Mutating a Minibinder Against a Burkholderiaceae Lysozyme

The surface covered by the binder was a patchwork of short helical segments and loops on a Burkholderiaceae lysozyme, rich in small and polar residues, with a tryptophan among them. The binder, 63 residues long, met it with two helices. All structures and outcomes here came from model predictions, not from experiments.

Target sequence: MSMQMSDHGRSLLTQWEGYRNQAYDDGVGVLTIGVGHALTPTEKSSGALDINGTPVPYAGGISDDQVQALLAYDLRKYEGALNDAIATDLTQNQFDALVSFCFNIGVNGFQSSSALSDVNNNNLNAVPDDLRKWEKAGGVYNQGLANRRENEIKLWLGQI

Starting binder: MKLNAAQFADELFDLGQDFAKFMKHFGSNPEDLPDEDLEEYILFMKFQFEKAEDIVRRYLENQ

Folding the sequences together gives this model.
């Protein structure tokens, strides 16, 4: 099955992640722009983002439309990972929730998760609890991550 | 697909970002993890090393 995150899902993801029109240091020395886009070595060297094959200089900032185009481009990696790994048909809301989760914890984290295992064993009712396992930062409960997981669960359930 | 040096650097950077996202969640020592969390951690590490090997191999094949 080949799915893409919906406009609704991308809107929620942008809201949960936040975004910036200007490049900034993410607090640990990673230059970042848009919706959590870490600038690659090539982008830092060239001074431009590659959005759909078009170089977009970022020194002067990027528009809200360019932020969304960059997000859609970046999501291809996560959407691809889900489409390759998932053996069970999902609703659009369920797919969107897992893209958000994968975006937050990384592709290899998603592939190792009990959430993916339960999806592929058709244990879909277990997925909310599987997502709740990912509420820690540095091994300690983190309210922000817990809120993120509960929002992803609401999306999974079609409640938002 | 074979990689040139710039592509190699970008893919290695992306792999590092994936590692950082995961390790942000697991800030504790793996020896202190419950069995279920340890299984996920080990599987994650397996995927990380496999992807790193693939990146290196694709660069070396371009020579």
């Amino acid at each position: 099955m080949s799915m893409q995150m919906s406009d609704h899902g991308r809107s929620l993801l942008t809201q949960w992640e936040g975004y910036r029109n200007q490049a900034y240091d993410d607090g640990v020395g990673v230059l970042t722009i848009g919706v959590g886009h870490a600038l690659t070595p090539t982008e830092k060297s060239s001074g431009a983002l590659d959005i759909n094959g078009t170089p977009v200089p970022y020194a002067g900032g990027i528009s809200d439309d360019q932020v969304q185009a960059l997000l859609a481009y970046d999501l291809r990696k996560y959407e691809g990972a889900l489409n390759d790994a998932i053996a069970t048909d999902l609703t659009q809301n369920q797919f969107d929730a897992l893209v958000s989760f994968c975006f937050n914890i990384g592709v290899n984290g998603f592939q190792s998760s009990s959430a993916l295992s339960d999806v592929n064993n058709n244990n879909l009712n277990a997925v909310p609890d599987d997502l709740r396992k990912w509420e820690k930062a540095g091994g300690v409960y983190n309210q922000g991550l817990a809120n993120r997981r509960e929002n992803e669960i609401k999306l999974w359930l079609g409640q938002i | 697909m074979k990689l040139n040096a710039a592509q190699f650097a970008d893919e290695l950077f992306d792999l590092g970002q994936d590692f950082a996202k995961f390790m942000k969640h697991f800030g504790s020592n793996p020896e202190d993890l419950p069995d279920e969390d340890l299984e996920e951690y080990i599987l994650f590490m397996k995927f990380q090393f496999e992807k790193a090997e693939d990146i290196v191999r694709r660069y070396l094949e371009n020579q």

Each mutant was built on the template, the best design up to that point. Mutated positions always belong to the binder.

The first mutant was Gln17Trp/Phe22Ile. In the first helix, Gln17 lay against target Ala38, and Phe22 against target Gly109 and Trp134. The pair was predicted to be severely damaging. The model could not place the binder with confidence, so neither new contacts nor a cause could be identified.

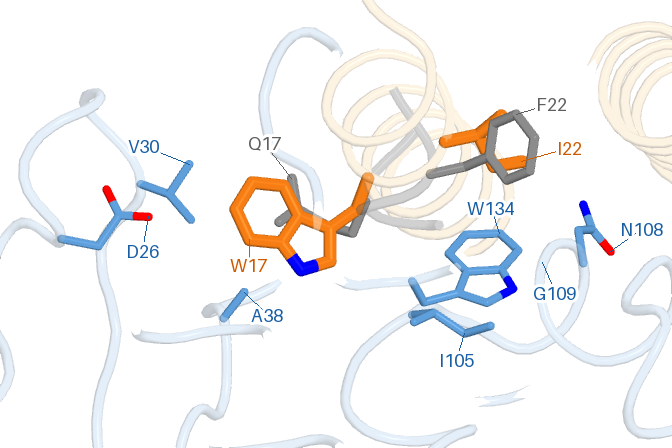
Gln17Trp/Phe22Ile near target Ala38, Gly109 and Trp134, with old side chains gray, new ones orange and target residues blue. Only one of the repeated predictions is pictured each time, with dashes for its possible hydrogen bonds; only those that persist from model to model count as bonds in the text.

Glu40Ser shortened a second-helix residue that hydrogen-bonded to the backbone of target Ser114. It was predicted to be tolerated, and the template stayed. Serine bonded to the backbone of target Ser112 instead, perhaps an even exchange.

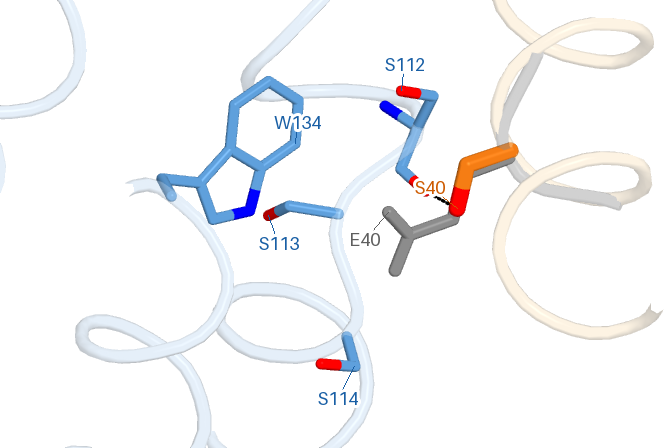
Glu40Ser beside target Ser112, Ser113 and Ser114.

Glu40Asp/Phe47Val shortened the same glutamate and removed a ring resting on target Asn108, Gln111 and Ser112. This mutant scored level with the template and was not adopted. Asp40 hardly reached the target and Val47 touched only Asn108, but a new hydrogen bond from binder Lys51 to that asparagine may have compensated.

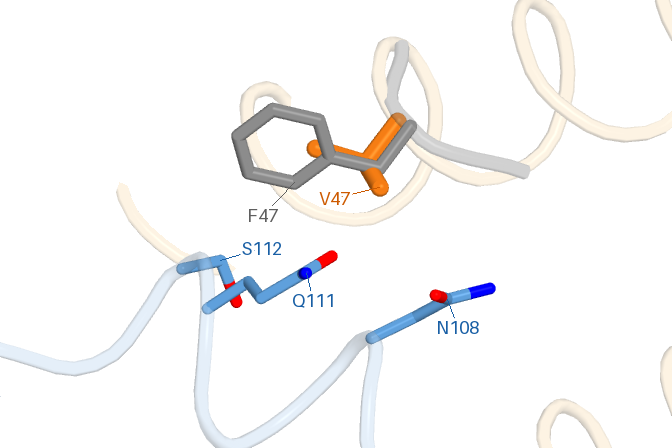
Phe47Val with target Asn108, Gln111 and Ser112.

In Asp14Thr/Leu43Ser, the original aspartate grazed target Thr40 and Lys77, while the leucine leaned on target Ser112. Binding was predicted to be weaker. Ser43 still touched Ser112, but binder Asp18 lost its hydrogen bonds to target Val107 and Asn108. That loss, or the removal of a negative charge near Lys77, could account for the decline.

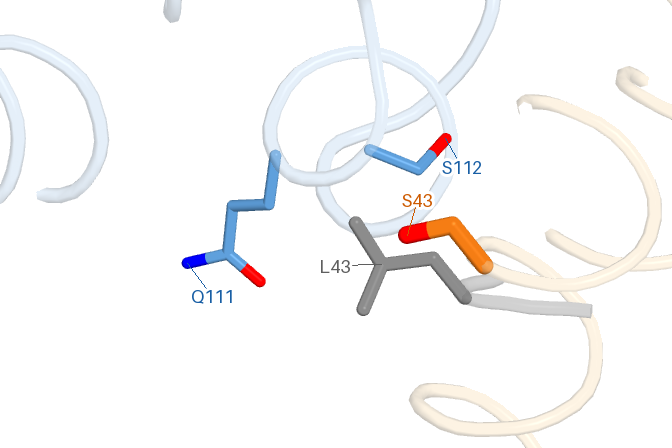
Leu43Ser next to target Gln111 and Ser112.

Leu43Ser/Phe47Asn made both hydrophobic residues over target Ser112 polar. The model found it about as likely to bind as the template, which remained in place. Ser43 nearly lost contact, while Asn47 hydrogen-bonded to target Gln111 and binder Lys51 to target Asn108. This polar patch apparently accepted hydrogen bonds in place of packing, which cast more suspicion on Asp14Thr in the previous mutant.

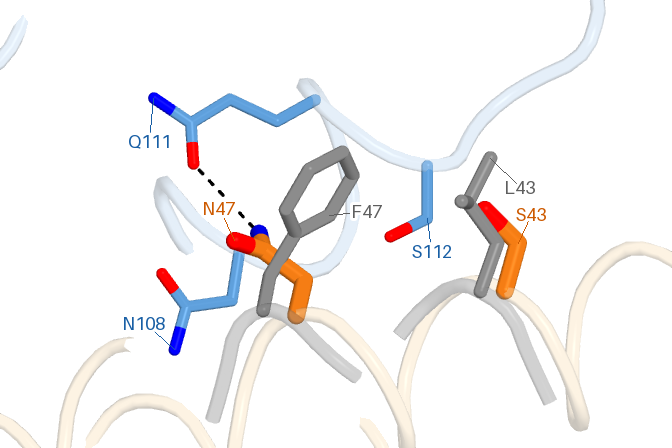
Leu43Ser/Phe47Asn facing target Asn108, Gln111 and Ser112.

Lys21Asp/Glu36Pro altered two charged residues. Lys21 hydrogen-bonded to target Tyr78 and the backbone of Phe103 and lay along Ile105, and Glu36 formed a salt bridge with target Lys133. The mutant scored below the template. Both replacements made only glancing contact, and proline can also disturb a helix, so either might have been responsible.

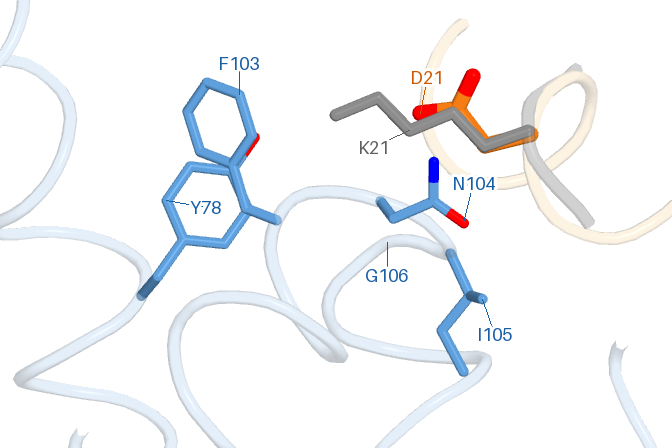
Lys21Asp near target Tyr78, Phe103 and Ile105.

Lys21Ser changed that lysine, with its bonds to target Tyr78 and Phe103, on its own. By the model, it was less likely to bind. Serine only brushed target Asn104 and Ile105, and binder Asp18 lost its hydrogen bonds to the target backbone. Lysine's long chain and terminal amine probably reached partners that neither serine nor aspartate could.

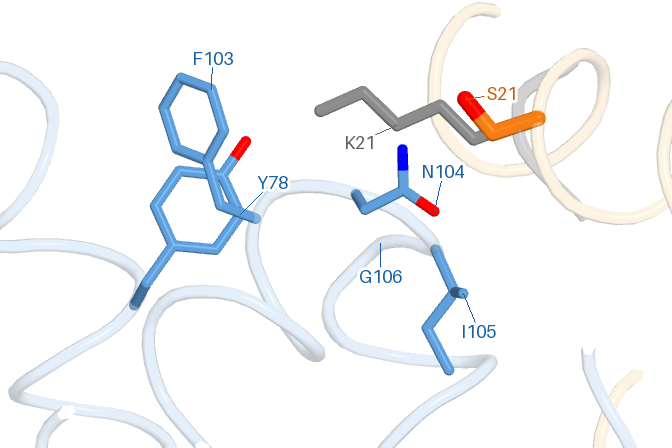
Lys21Ser with target Tyr78, Phe103, Asn104 and Ile105.

Phe26Lys replaced a first-helix ring that sat against target Trp134. It was predicted to be advantageous and became the template. Lysine kept that contact and added a hydrogen bond to the backbone of target Lys133, while binder His25 traded contacts with target Lys136 and Gly139 for ones with Asn104 and Ile105. A chain able both to pack and to donate a hydrogen bond seemed to suit this spot.

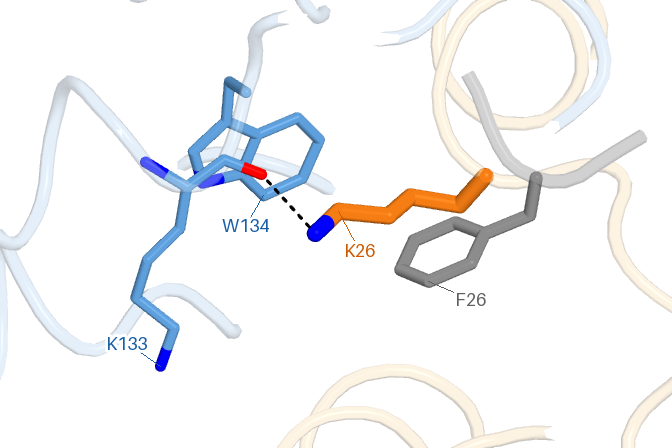
Phe26Lys beside target Lys133 and Trp134.

Asp10Tyr changed a first-helix residue hydrogen-bonded to both the side chain and the backbone of target Thr42. The mutant scored far below the template. Tyrosine lay on target Thr40 with those bonds gone, and binder Phe13 and Gln17 lost contact with target Leu39 and Ala38, respectively. The compact carboxylate had probably anchored this end of the helix.

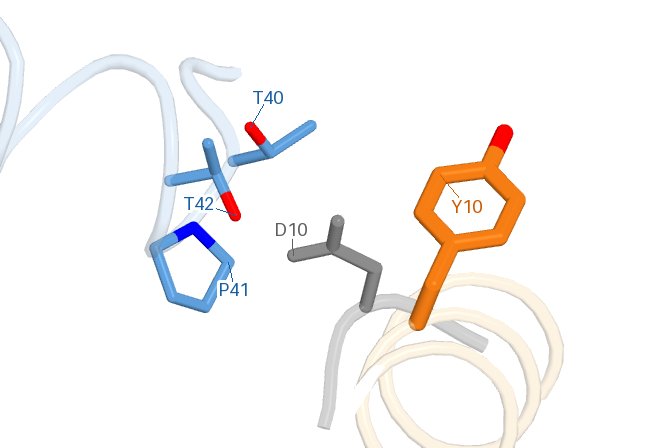
Asp10Tyr at target Thr40, Pro41 and Thr42.

Phe44Lys exchanged a second-helix ring covering target Asn108 and Gly109. Much weaker binding was predicted. Lysine touched the same residues, but binder Phe22 left Gly109, and binder Lys26 and Glu36 both lost their bonds to target Lys133. Glycine leaves its backbone exposed, and a flat ring likely covered it better than a flexible, charged chain.

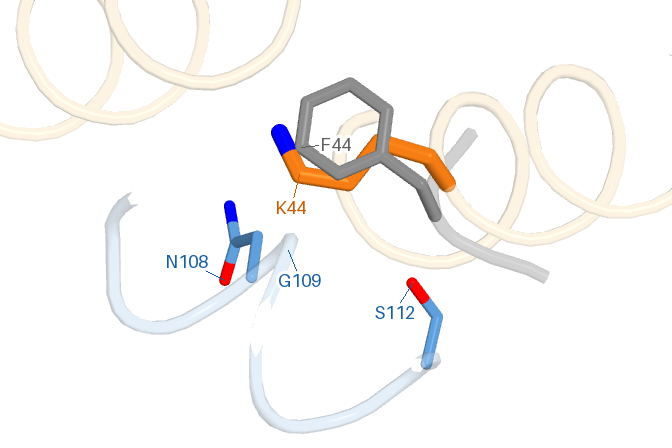
Phe44Lys over target Asn108, Gly109 and Ser112.

Leu33Phe/Glu40Gln combined a loop position lacking any stable target contact with the glutamate bonded to target Ser114. It scored above the template and replaced it. Phe33 also stayed off the target, whereas Gln40 bonded to the backbone of target Ser112 and packed against Ser112 and Trp134. A neutral amide may have nestled there more easily than a carboxylate, though the two mutations were never separated. Binder Lys26 lost its hydrogen bond, so that bond was apparently dispensable.

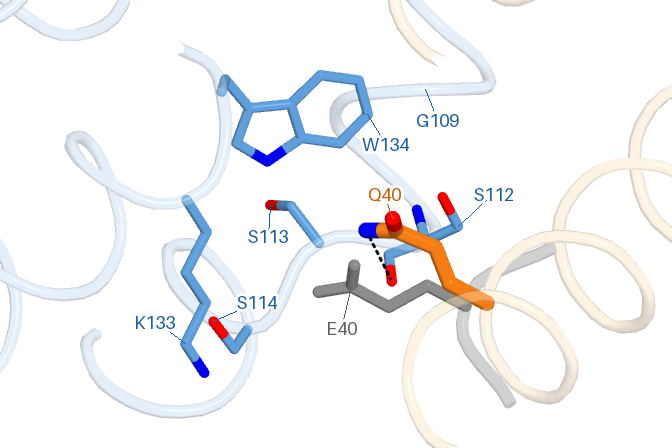
Glu40Gln among target Ser112, Ser114 and Trp134.

Gln17Tyr/Phe44Ile altered the glutamine on target Ala38 and the ring on target Asn108 and Gly109. This mutant was far less likely to bind, by the model. Tyr17 additionally reached target Val30, but Ile44 and binder Phe22 both lost Gly109. Together with Phe44Lys, this suggested that position 44 needed a ring and not just a hydrophobic group, although Tyr17 may have shared the blame.

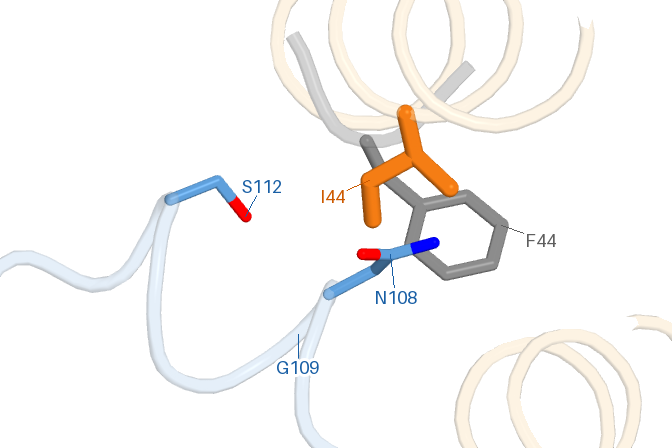
Phe44Ile with target Asn108, Gly109 and Ser112.

Leu38Lys/Ala52Leu changed two second-helix residues, neither in steady contact with the target. Predicted to bind more tightly, it became the template. The new residues made no lasting contact either, and binder Gln40 gained a hydrogen bond to the side chain of target Ser112. The contacts explained little, and an effect on the binder's own fold was only a possibility.

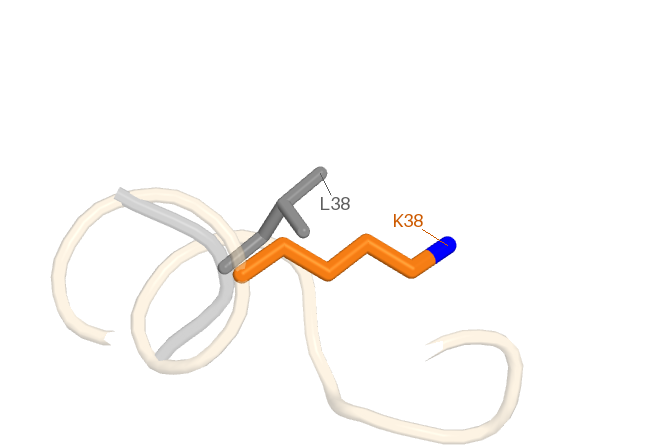
Leu38Lys, with no target residue close enough to be drawn.

In Phe13Leu/Gln40Arg, the phenylalanine had spanned target Ala38, Leu39, Thr40 and Pro41, and the glutamine had engaged target Ser112 and Trp134. The pair was predicted to be damaging. Leu13 retained only Thr40 and Pro41, while Arg40 shifted to target Ser113 and Ser114. Leucine may have been too small, or arginine too long, and a new salt bridge between binder Asp14 and target Lys77 did not make up the difference.

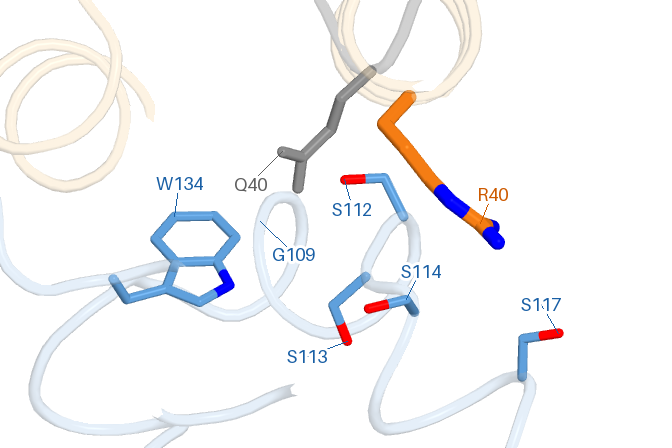
Gln40Arg near target Ser112, Ser113, Ser114 and Trp134.

Lys24Ile/Phe47Gly involved a first-helix residue whose backbone bonded to target Gly138, and the ring on target Asn108, Gln111 and Ser112. It scored far below the template. Ile24 preserved the backbone bond, but neighboring His25 lost its own to target Gly138 and Gly139, and Gly47 scarcely met Asn108. Since valine and asparagine had been tolerated at 47, plausible causes were glycine's missing side chain and poor helix propensity, or a disturbance from Ile24.

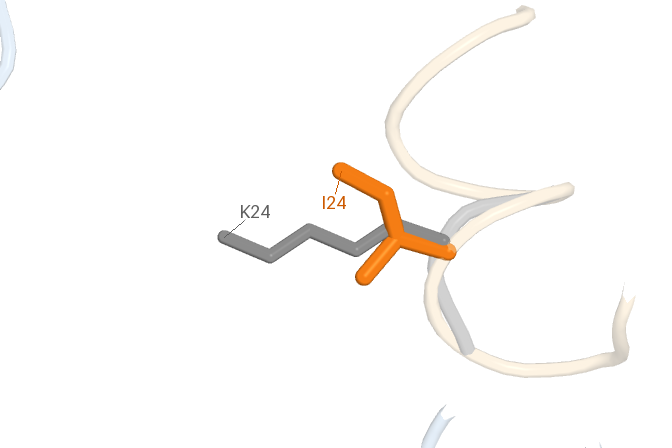
Lys24Ile, with no target residue near enough to appear.

Phe13Tyr/Glu36Asp added a hydroxyl to the ring spanning target Ala38 to Pro41 and shortened the salt-bridge partner of target Lys133. The model predicted weaker binding. Tyr13 lost Ala38 and Leu39, as leucine had, and Asp36 made no stable contact. The hydroxyl may have displaced the ring, and aspartate was probably too short for the bridge.

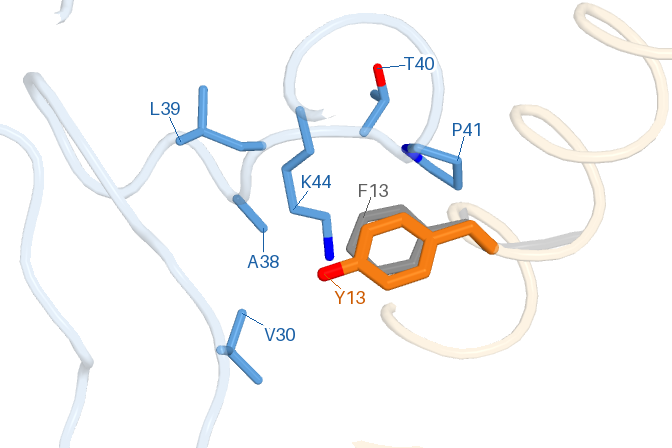
Phe13Tyr alongside target Ala38, Leu39, Thr40 and Pro41.

Lys24Gln/Glu36Asp paired a change at the residue backbone-bonded to target Gly138 with the same shortening opposite target Lys133. It was less likely to bind, by the model. Gln24 kept its backbone bond, but the salt bridge vanished, as did the bonds from binder His25 to target Gly138 and Gly139. Every mutant at 36 had lost that bridge and declined, making it a reasonable suspect, although none tested it alone.

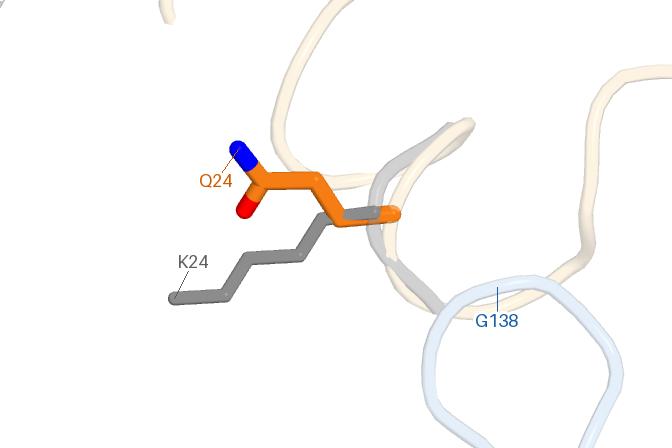
Lys24Gln next to target Gly138.

The best design overall carried Phe26Lys/Leu33Phe/Leu38Lys/Glu40Gln/Ala52Leu. It scored far above the starting binder, and its interface was predicted with confidence.

Final binder: MKLNAAQFADELFDLGQDFAKFMKHKGSNPEDFPDEDKEQYILFMKFQFEKLEDIVRRYLENQ

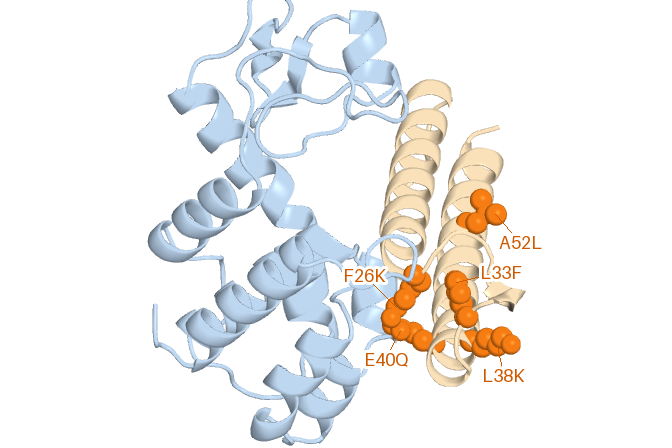
The final complex, with the target pale blue, the binder pale orange and side chains that differ from the start as orange spheres.

Against this target, the predictions most clearly favored a short hydrogen-bond acceptor at binder position 10 for target Thr42, a long amine at 21 for target Tyr78 and Phe103, and an aromatic ring at 44 over target Gly109. They also preferred lysine to phenylalanine at 26, beside target Trp134. Paired mutations gave less certain support to phenylalanine at 13, glutamate at 36 opposite target Lys133, and glutamine at 40 against target Ser112. Binder Asp18 and His25, never mutated, supplied hydrogen bonds to the target backbone, while positions 43 and 47 accepted smaller polar residues.

The predictions argued against bulk at 10, shortening 21 and removing the ring at 44. More tentatively, they disfavored large aromatics at 17, shortening 36, replacing Asp14, Phe22 or Lys24, and glycine at 47.